Interviewer: The target is the bacterial ribonuclease VapC, with this sequence: MSRLLVDTGPLVAWLDRRDQDHARVTAFLTEFRGRLSTTWPVLTEVCHLIPSHLVPRFLRWAAVAVEVHDLPATALADIAARIEKYHDLPMDLADASLVWLADRTGATDILTLDKRDFGVYRLSGGQRFHNVLASA

The starting design is a 94-residue minibinder: MSRSRRRRRRRRERLVRLLRFLQDVLDNADDDNSFIRSNLANVIEQNGLGEFGGFDFAELLRALQAFIDDPDDPDARRRFRRLLDELEDVLDDD

This is the structural model for those sequences.
Amino acid sequence: MSRLLVDTGPLVAWLDRRDQDHARVTAFLTEFRGRLSTTWPVLTEVCHLIPSHLVPRFLRWAAVAVEVHDLPATALADIAARIEKYHDLPMDLADASLVWLADRTGATDILTLDKRDFGVYRLSGGQRFHNVLASA
Amino acid sequence: MSRSRRRRRRRRERLVRLLRFLQDVLDNADDDNSFIRSNLANVIEQNGLGEFGGFDFAELLRALQAFIDDPDDPDARRRFRRLLDELEDVLDDD
């Protein structure tokens, strides 16, 4: 069973018909079969960025469609170190939480619209992310 | 609690969440936010199309697809609602 990490950008684009990436993300999620995984920081960021009337519907979907990972207090030092490491290409908390989740699960496939940043980030073992939107 | 009973309880809990989600889809069919429609097959697949109380999840998927394709078709809407009511009955009886 294939596990796909999901970033904020695609989810926001997916929920907004006028987004320039809406059609592309929608086409991908129409065909995708597998486990979608993300973190609470990502969900929080999505809920902040979308219209408030869509938030309950988004959350109901996520409850049945997404494996959502808590970010435990024991991860905070590692996350801080990773954000500090990428000070020249600033990593926000949502980004850092996905790198942490990749390390935890071994998952390297990611749905993201941020080609540059996730092209630079590395897992602890040196592995690269594979952006599923960059190559079908 | 036996392994079988724990599995059935967890499966029931997933199916209750699936039911609530599909009821929302029915109630908000005129919403032009298409994200719900684009991921429905994966949602049903990930929540386990298997045996539960003799309920036919393949028929549910077909009814859902027919409803999403034409939400204004009263036959498609009635079929989808009937199957949701049947799933609810199966979950309540468990």
């Amino acid at each position: 069973m294939s596990r796909l990490l999901v970033d904020t950008g695609p989810l926001v684009a997916w929920l907004d018909r006028r987004d320039q990436d809406h059609a592309r993300v929608t086409a991908f999620l129409t065909e995708f079969r597998g486990r979608l995984s993300t973190t609470w920081p990502v969900l929080t960021e999505v809920c902040h960025l979308i219209p408030s009337h869509l938030v309950p519907r988004f959350l109901r979907w996520a409850a049945v469609a997404v494996e959502v990972h808590d970010l435990p207090a024991t991860a905070l030092a590692d996350i801080a170190a990773r954000i500090e490491k990428y000070h020249d290409l600033p990593m926000d908390l949502a980004d850092a939480s996905l790198v942490w989740l990749a390390d935890r699960t071994g998952a390297t496939d990611i749905l993201t619209l941020d080609k540059r940043d996730f092209g630079v980030y590395r897992l602890s073992g040196g592995q690269r992310f594979h952006n599923v939107l960059a190559s079908a | 609690m036996s392994r079988s009973r724990r599995r059935r309880r967890r499966r029931r809990e997933r199916l209750v969440r699936l039911l609530r989600f599909l009821q929302d889809v029915l109630d908000n069919a005129d919403d032009d936010n298409s994200f719900i429609r684009s991921n429905l097959a994966n949602v049903i697949e990930q929540n386990g199309l298997g045996e539960f109380g003799g309920f036919d999840f393949a028929e549910l998927l077909r009814a859902l697809q027919a409803f999403i394709d034409d939400p204004d078709d009263p036959d498609a809407r009635r079929r989808f609602r009937r199957l949701l009511d049947e799933l609810e009955d199966v979950l309540d009886d468990d």

How does it sit?

Designer: Every structure and outcome here is a computational prediction, not a measurement. On the binder's first helix, Phe21 rests against the target's Arg60, Trp61 and Val64, while Asp24 forms salt bridges with Arg57 and Arg60. The following loop also meets Arg57. Along the binder's second helix, Phe35, Ser38 and Asn39 gather around the target's Trp14, Asn42 and Glu45 meet its Arg33, and Val43 and Asn47 reach its Val64.

Interviewer: Each mutant is made from the baseline, the best design so far. The binder's Phe35 lies against the target's Trp14, Leu15 and Arg57. Is Phe35→Gln a stronger binder, a weaker one, or no change?

Designer: A weaker binder, by prediction. The mutant has no reliable placement on the target. A polar amide is probably a poor substitute for an aromatic ring against tryptophan and leucine.

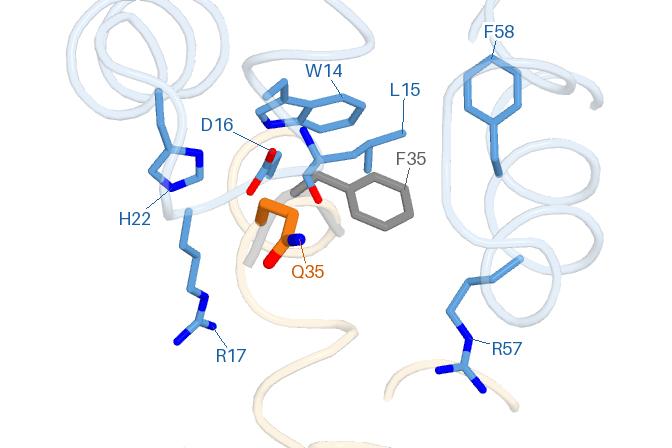
Phe35→Gln near Trp14, Leu15 and Arg57, with the old side chain gray, the new one orange and target residues blue. Only one of the repeated predictions is pictured each time, with dashes for its possible hydrogen bonds; a bond that most other predictions lack is treated as absent in the text.

Interviewer: Gln65, on the binder's third helix, has no consistent contact with the target. Is Gln65→Arg enhancing, neutral or detrimental for affinity?

Designer: Enhancing, in the prediction, and it becomes the baseline. Arg65 stays clear of the target too. Elsewhere, the binder's Ile36 and Gln46 pick up the target's Trp14 and Met1, while Phe35 leaves Arg57 and Ser38 loses a backbone hydrogen bond to Thr30. These shifts don't clearly explain the gain.

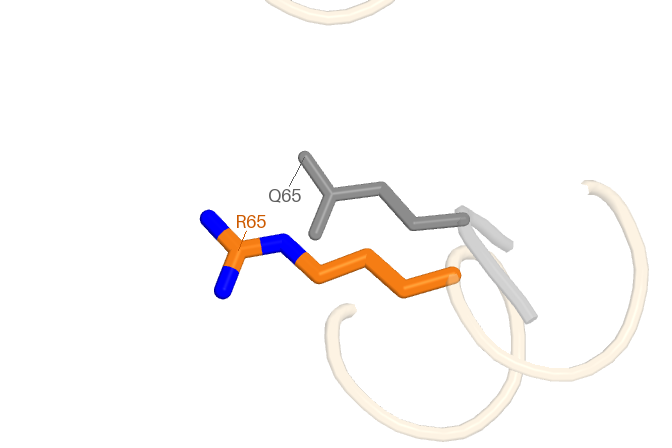
Gln65→Arg, with no target residue near enough to draw.

Interviewer: The binder's Phe35 now touches the target's Trp14, Leu15 and Leu54. How does predicted affinity change with Phe35→Ala?

Designer: It falls. Ala35 still touches Trp14 and hydrogen-bonds to it through the backbone, but loses the leucines. A methyl group seems too small to cover this hydrophobic patch.

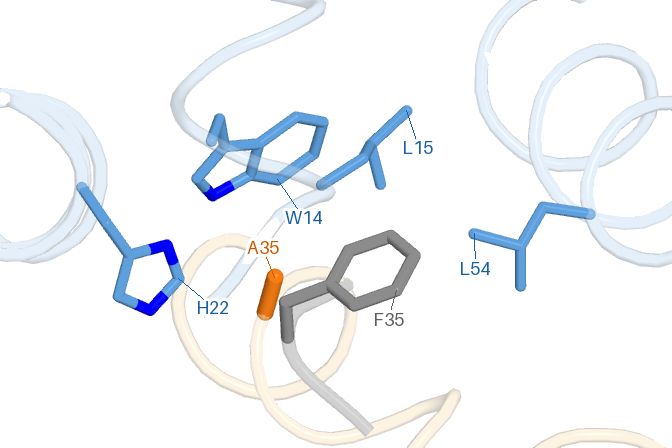
Phe35→Ala beside the target's Trp14, Leu15 and Leu54.

Interviewer: Next door, the binder's Ile36 nestles against the target's Trp14, Arg57 and Trp61. Can I order Ile36→Leu without worrying about losing binding?

Designer: Going by the prediction, yes: binding should improve, and this is the new baseline. Leu36 only grazes Arg57 and Trp61, so extra contact isn't the reason. Leucine generally suits a helix better than the beta-branched isoleucine, which may help.

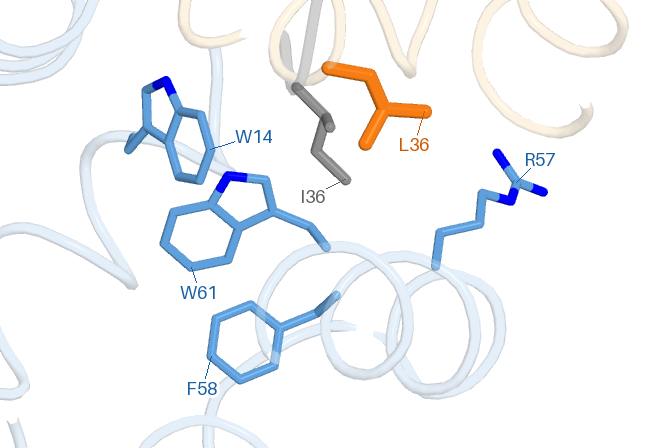
Ile36→Leu with the target's Trp14, Arg57 and Trp61.

Interviewer: The binder's Asn39 touches the target's Trp14 and Trp61, hydrogen-bonding to Trp61 and the backbone of Leu29. How does Asn39→Trp affect the bound state?

Designer: The modelled bound state is greatly destabilised, with no convincing docking. A small amide can both donate and accept hydrogen bonds in a tight space. An indole probably crowds that space and cannot replace those bonds.

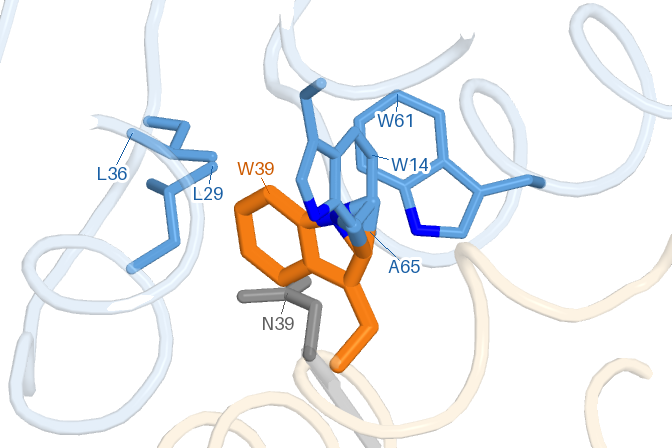
Asn39→Trp among the target's Trp14, Leu29 and Trp61.

Interviewer: The binder's Asp24 pairs with the target's Arg60, and Leu36 brushes Arg57 and Trp61. Would Asp24→Glu/Leu36→Tyr bind less well than the baseline?

Designer: Yes, it is predicted to bind less well. Glu24 bridges to both Arg57 and Arg60, and Tyr36 settles against Arg57 and Trp61, but the binder's Asn28 and Glu45 lose packing with Arg57 and Arg33. The larger side chains may disturb the fit, though neither can be blamed alone.

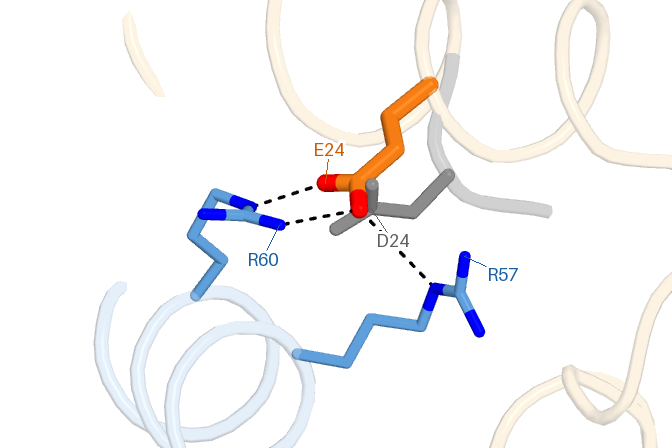
Asp24→Glu facing the target's Arg57 and Arg60.

Interviewer: The binder's Arg17 skims the target's Ala63 and Val64, and its Ser34 skims the target's own Arg17. Is Arg17→Lys/Ser34→Arg stronger, weaker or unchanged?

Designer: Much weaker, as predicted binding goes. Lys17 keeps the same faint contacts, and Arg34 finds no lasting partner. Added positive charge near the target's Arg17 might be unwelcome, but the contacts leave so large a drop unexplained.

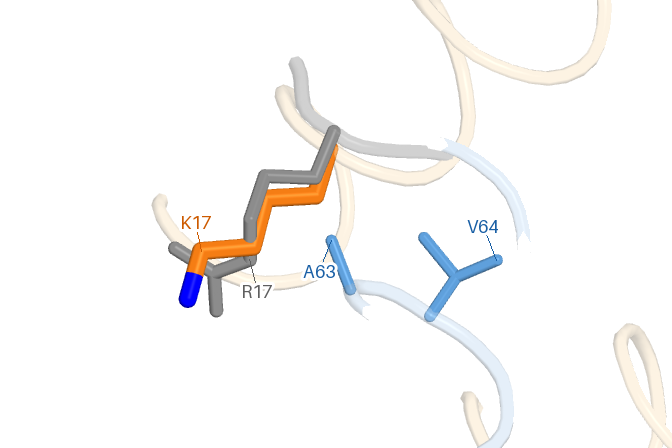
The binder's Arg17→Lys near the target's Ala63 and Val64.

Interviewer: The binder's Asp31 makes a backbone hydrogen bond to the target's Arg17, and Phe35 covers Trp14 and Leu15. How would you classify Asp31→Tyr/Phe35→Ser?

Designer: Strongly detrimental to predicted affinity, with no dependable pose. Losing the ring at 35 fits the earlier mutants, but removing an acid beside an arginine could contribute too.

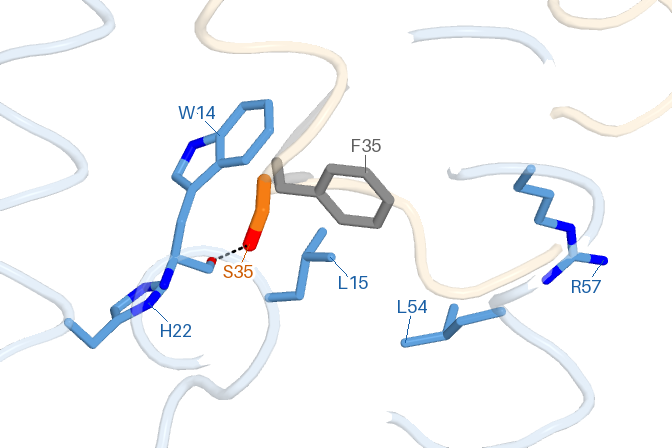
Phe35→Ser near the target's Trp14 and Leu15.

Interviewer: The binder's Glu45 leans on the target's Arg33 and forms a salt bridge with it. Describe the change in predicted affinity from Glu45→Lys.

Designer: Predicted affinity falls. Lys45 still lies along Arg33, but the salt bridge is gone. Swapping an attraction for like charges is the likely cost.

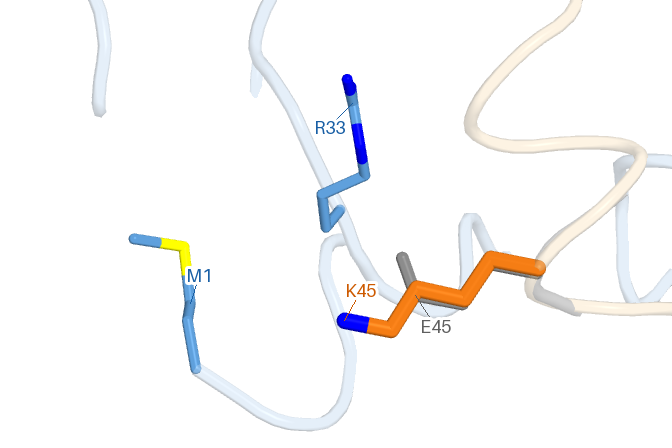
Glu45→Lys beside the target's Arg33 and Met1.

Interviewer: The binder's Asp31 has that backbone bond to the target's Arg17. Its Asn42 touches Phe32 and Arg33 and hydrogen-bonds to the backbone of Gly34. Is Asp31→Tyr/Asn42→Tyr safe to order?

Designer: No, predicted binding drops sharply, and the pose becomes uncertain. Tyrosine may be too bulky where Asn42 meets the target's backbone. However, Tyr31 appears only in paired mutants, both of which fare badly, so it could be responsible instead.

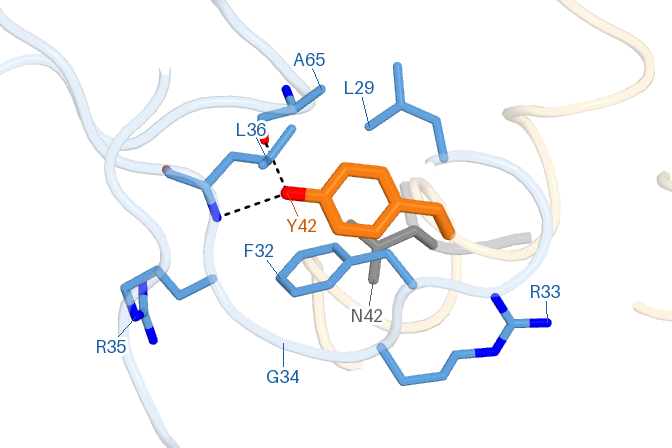
Asn42→Tyr by the target's Phe32, Arg33 and Gly34.

Interviewer: The binder's Asn47 touches the target's Val64 and hydrogen-bonds to its backbone. What is the impact of Asn47→Met on the bound state?

Designer: It is heavily destabilised in the model, which settles on no trustworthy arrangement. Methionine might seem a good neighbour for valine, but its side chain cannot donate a hydrogen bond, and that bond is probably what counts.

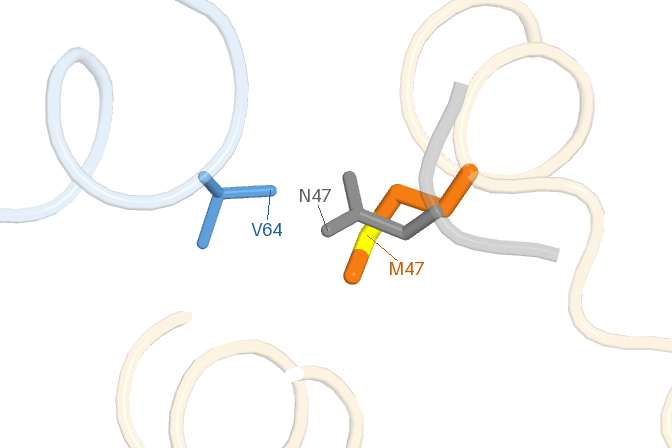
Asn47→Met next to the target's Val64.

Interviewer: With Leu36 in the baseline, the binder's Phe35 sits on the target's Trp14 and Leu15. Would Phe35→Ala bind less well in this setting?

Designer: Yes, far less well, according to the prediction. Ala35 touches both residues and makes a backbone hydrogen bond to Trp14, while the binder's Leu36 also reaches Trp14. Touching the same partners presumably doesn't bury as much surface as the ring does.

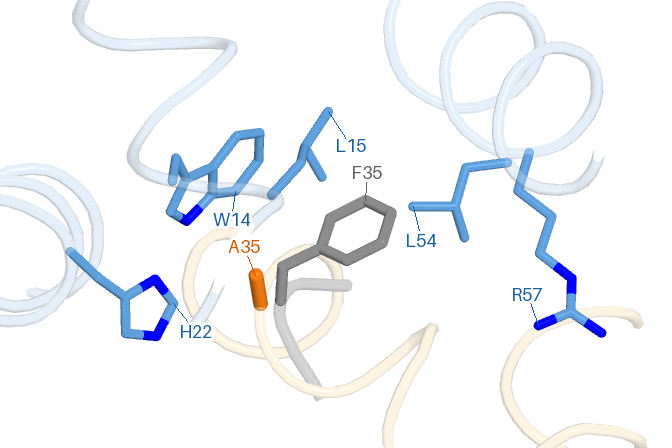
Phe35→Ala with the target's Trp14, Leu15 and Leu54.

Interviewer: The binder's Asp32 and Ala41 only graze the target, at Arg17 and Arg33 respectively. Is Asp32→His/Ala41→Ile stronger, weaker or no different?

Designer: It is predicted to be a far weaker binder. His32 makes a backbone hydrogen bond to Arg17, and Ile41 presses against Arg33, which the binder's Glu45 stops resting on. Either losing the acid near Arg17 or crowding Arg33 could be the cause.

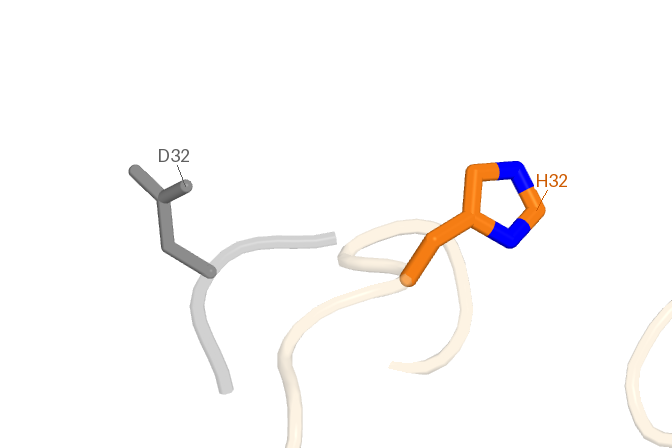
Asp32→His, with the old binder laid onto the new pose and no target residue near enough to draw.

Interviewer: Take the binder's Phe35 again, against the target's Trp14 and Leu15. Is Phe35→Arg enhancing, neutral or detrimental?

Designer: Very detrimental, the model says. The new arginine touches Leu15 and hydrogen-bonds to its backbone, with a backbone bond to Trp14 as well, but it brings positive charge close to the target's Arg17. Length and hydrogen bonds apparently can't replace a hydrophobic ring.

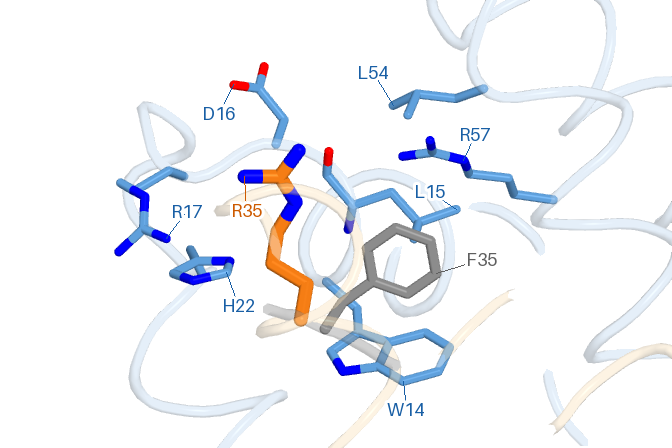
Phe35→Arg near the target's Trp14, Leu15 and Arg17.

Interviewer: The binder's Asn28, in the loop, touches and hydrogen-bonds to the target's Arg57. Its Asp85, on the fourth helix, has no regular target partner. Where does predicted affinity go with Asn28→His/Asp85→Arg?

Designer: It rises a great deal, and the pair joins the baseline. His28 keeps the same interactions with Arg57, while Arg85 stays off the target. The binder's Asp24 and Asp31 gain packing with Arg57 and Arg17. A histidine ring may seat better against arginine, but Arg85 could act indirectly, so the credit can't be divided.

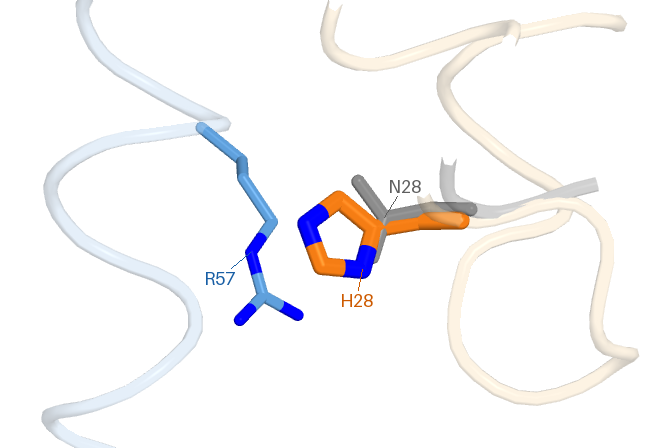
Asn28→His beside the target's Arg57.

Interviewer: In this baseline, the binder's Phe35 contacts the target's Trp14, Leu15, Arg57 and Phe58. Could I order Phe35→Ala without losing binding?

Designer: No, expect a steep drop in predicted binding. Ala35 retains only Trp14. The binder's Leu36 gains Trp14 and Leu15, but His28 loses its hydrogen bond to Arg57, and Asp31 and Asp32 let go of Arg17. The ring may help position the loop as well as cover the patch.

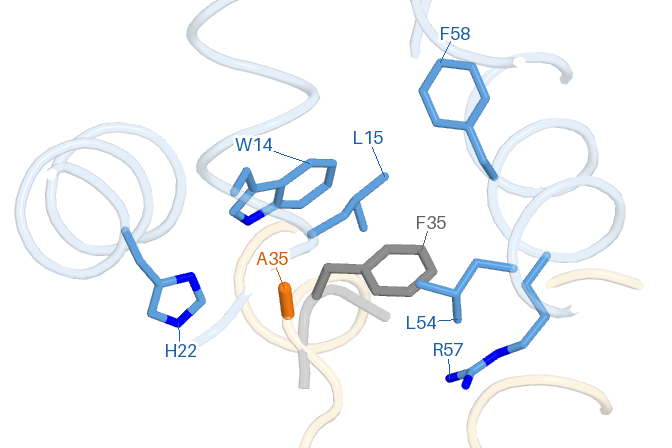
Phe35→Ala among the target's Trp14, Leu15, Arg57 and Phe58.

Interviewer: The binder's Asp32 now forms a salt bridge with the target's Arg17. How would you characterise the bound state with Asp32→Pro?

Designer: Destabilised, in the prediction. Pro32 holds no lasting contact. The binder's Asn33 touches Arg17 but gives up its hydrogen bond to Arg57, and Asp31 comes off Arg17. Losing the acid probably matters, as it may with histidine here, and proline could also reshape the loop.

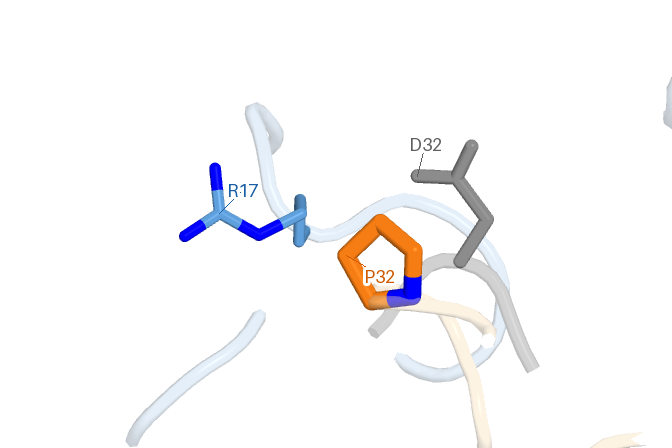
Asp32→Pro near the target's Arg17.

Interviewer: The binder's Leu18 lightly touches the target's Val64, and Asp24 lies against Arg57 and Arg60, with a salt bridge to Arg60. Would Leu18→Asn/Asp24→His bind less well?

Designer: Yes, much less well by prediction, and no credible complex emerges. His24 removes the negative charge facing those arginines, and Asn18 could weaken the binder's first helix. Their effects can't be separated.

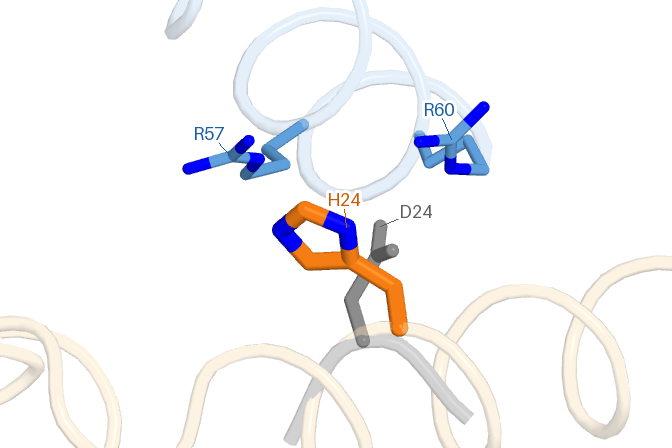
Asp24→His by the target's Arg57 and Arg60, with the mutant laid onto the earlier design's pose.

Interviewer: Which design comes out best overall?

Designer: The one carrying Asn28→His/Ile36→Leu/Gln65→Arg/Asp85→Arg. Its predicted binding is far better than the starting design's, and its interface is modelled with confidence. Its sequence is: MSRSRRRRRRRRERLVRLLRFLQDVLDHADDDNSFLRSNLANVIEQNGLGEFGGFDFAELLRALRAFIDDPDDPDARRRFRRLLRELEDVLDDD

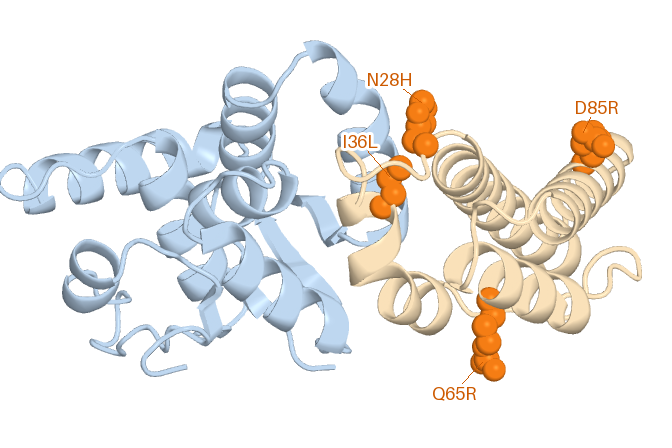
The final complex, with the target pale blue, the binder pale orange and side chains that differ from the start as orange spheres.

Interviewer: What does this target want from a binder?

Designer: Most clearly, the predictions favor phenylalanine at binder position 35, over the target's Trp14, Leu15 and Phe58. Every small, polar or charged replacement tried fares worse. They also favor small amides that hydrogen-bond to the target's backbone, Asn39 and Asn47, with less certain support for Asn42. The binder's Phe21, Ser38 and Val43 add contacts but are untested.

Around that centre, the predictions favor acids facing the target's arginines: Glu45 for Arg33, Asp32 for Arg17 and, on evidence from paired substitutions only, Asp24 for Arg60. Leucine is preferred to isoleucine at 36. His28 against Arg57 is favored in company with Arg85, and Arg65 helps for reasons the contacts don't reveal.

The things to avoid are shrinking position 35, putting bulky or hydrophobic groups in place of those amides, and setting positive charge beside the target's arginines. Extra contacts alone don't ensure better predicted binding.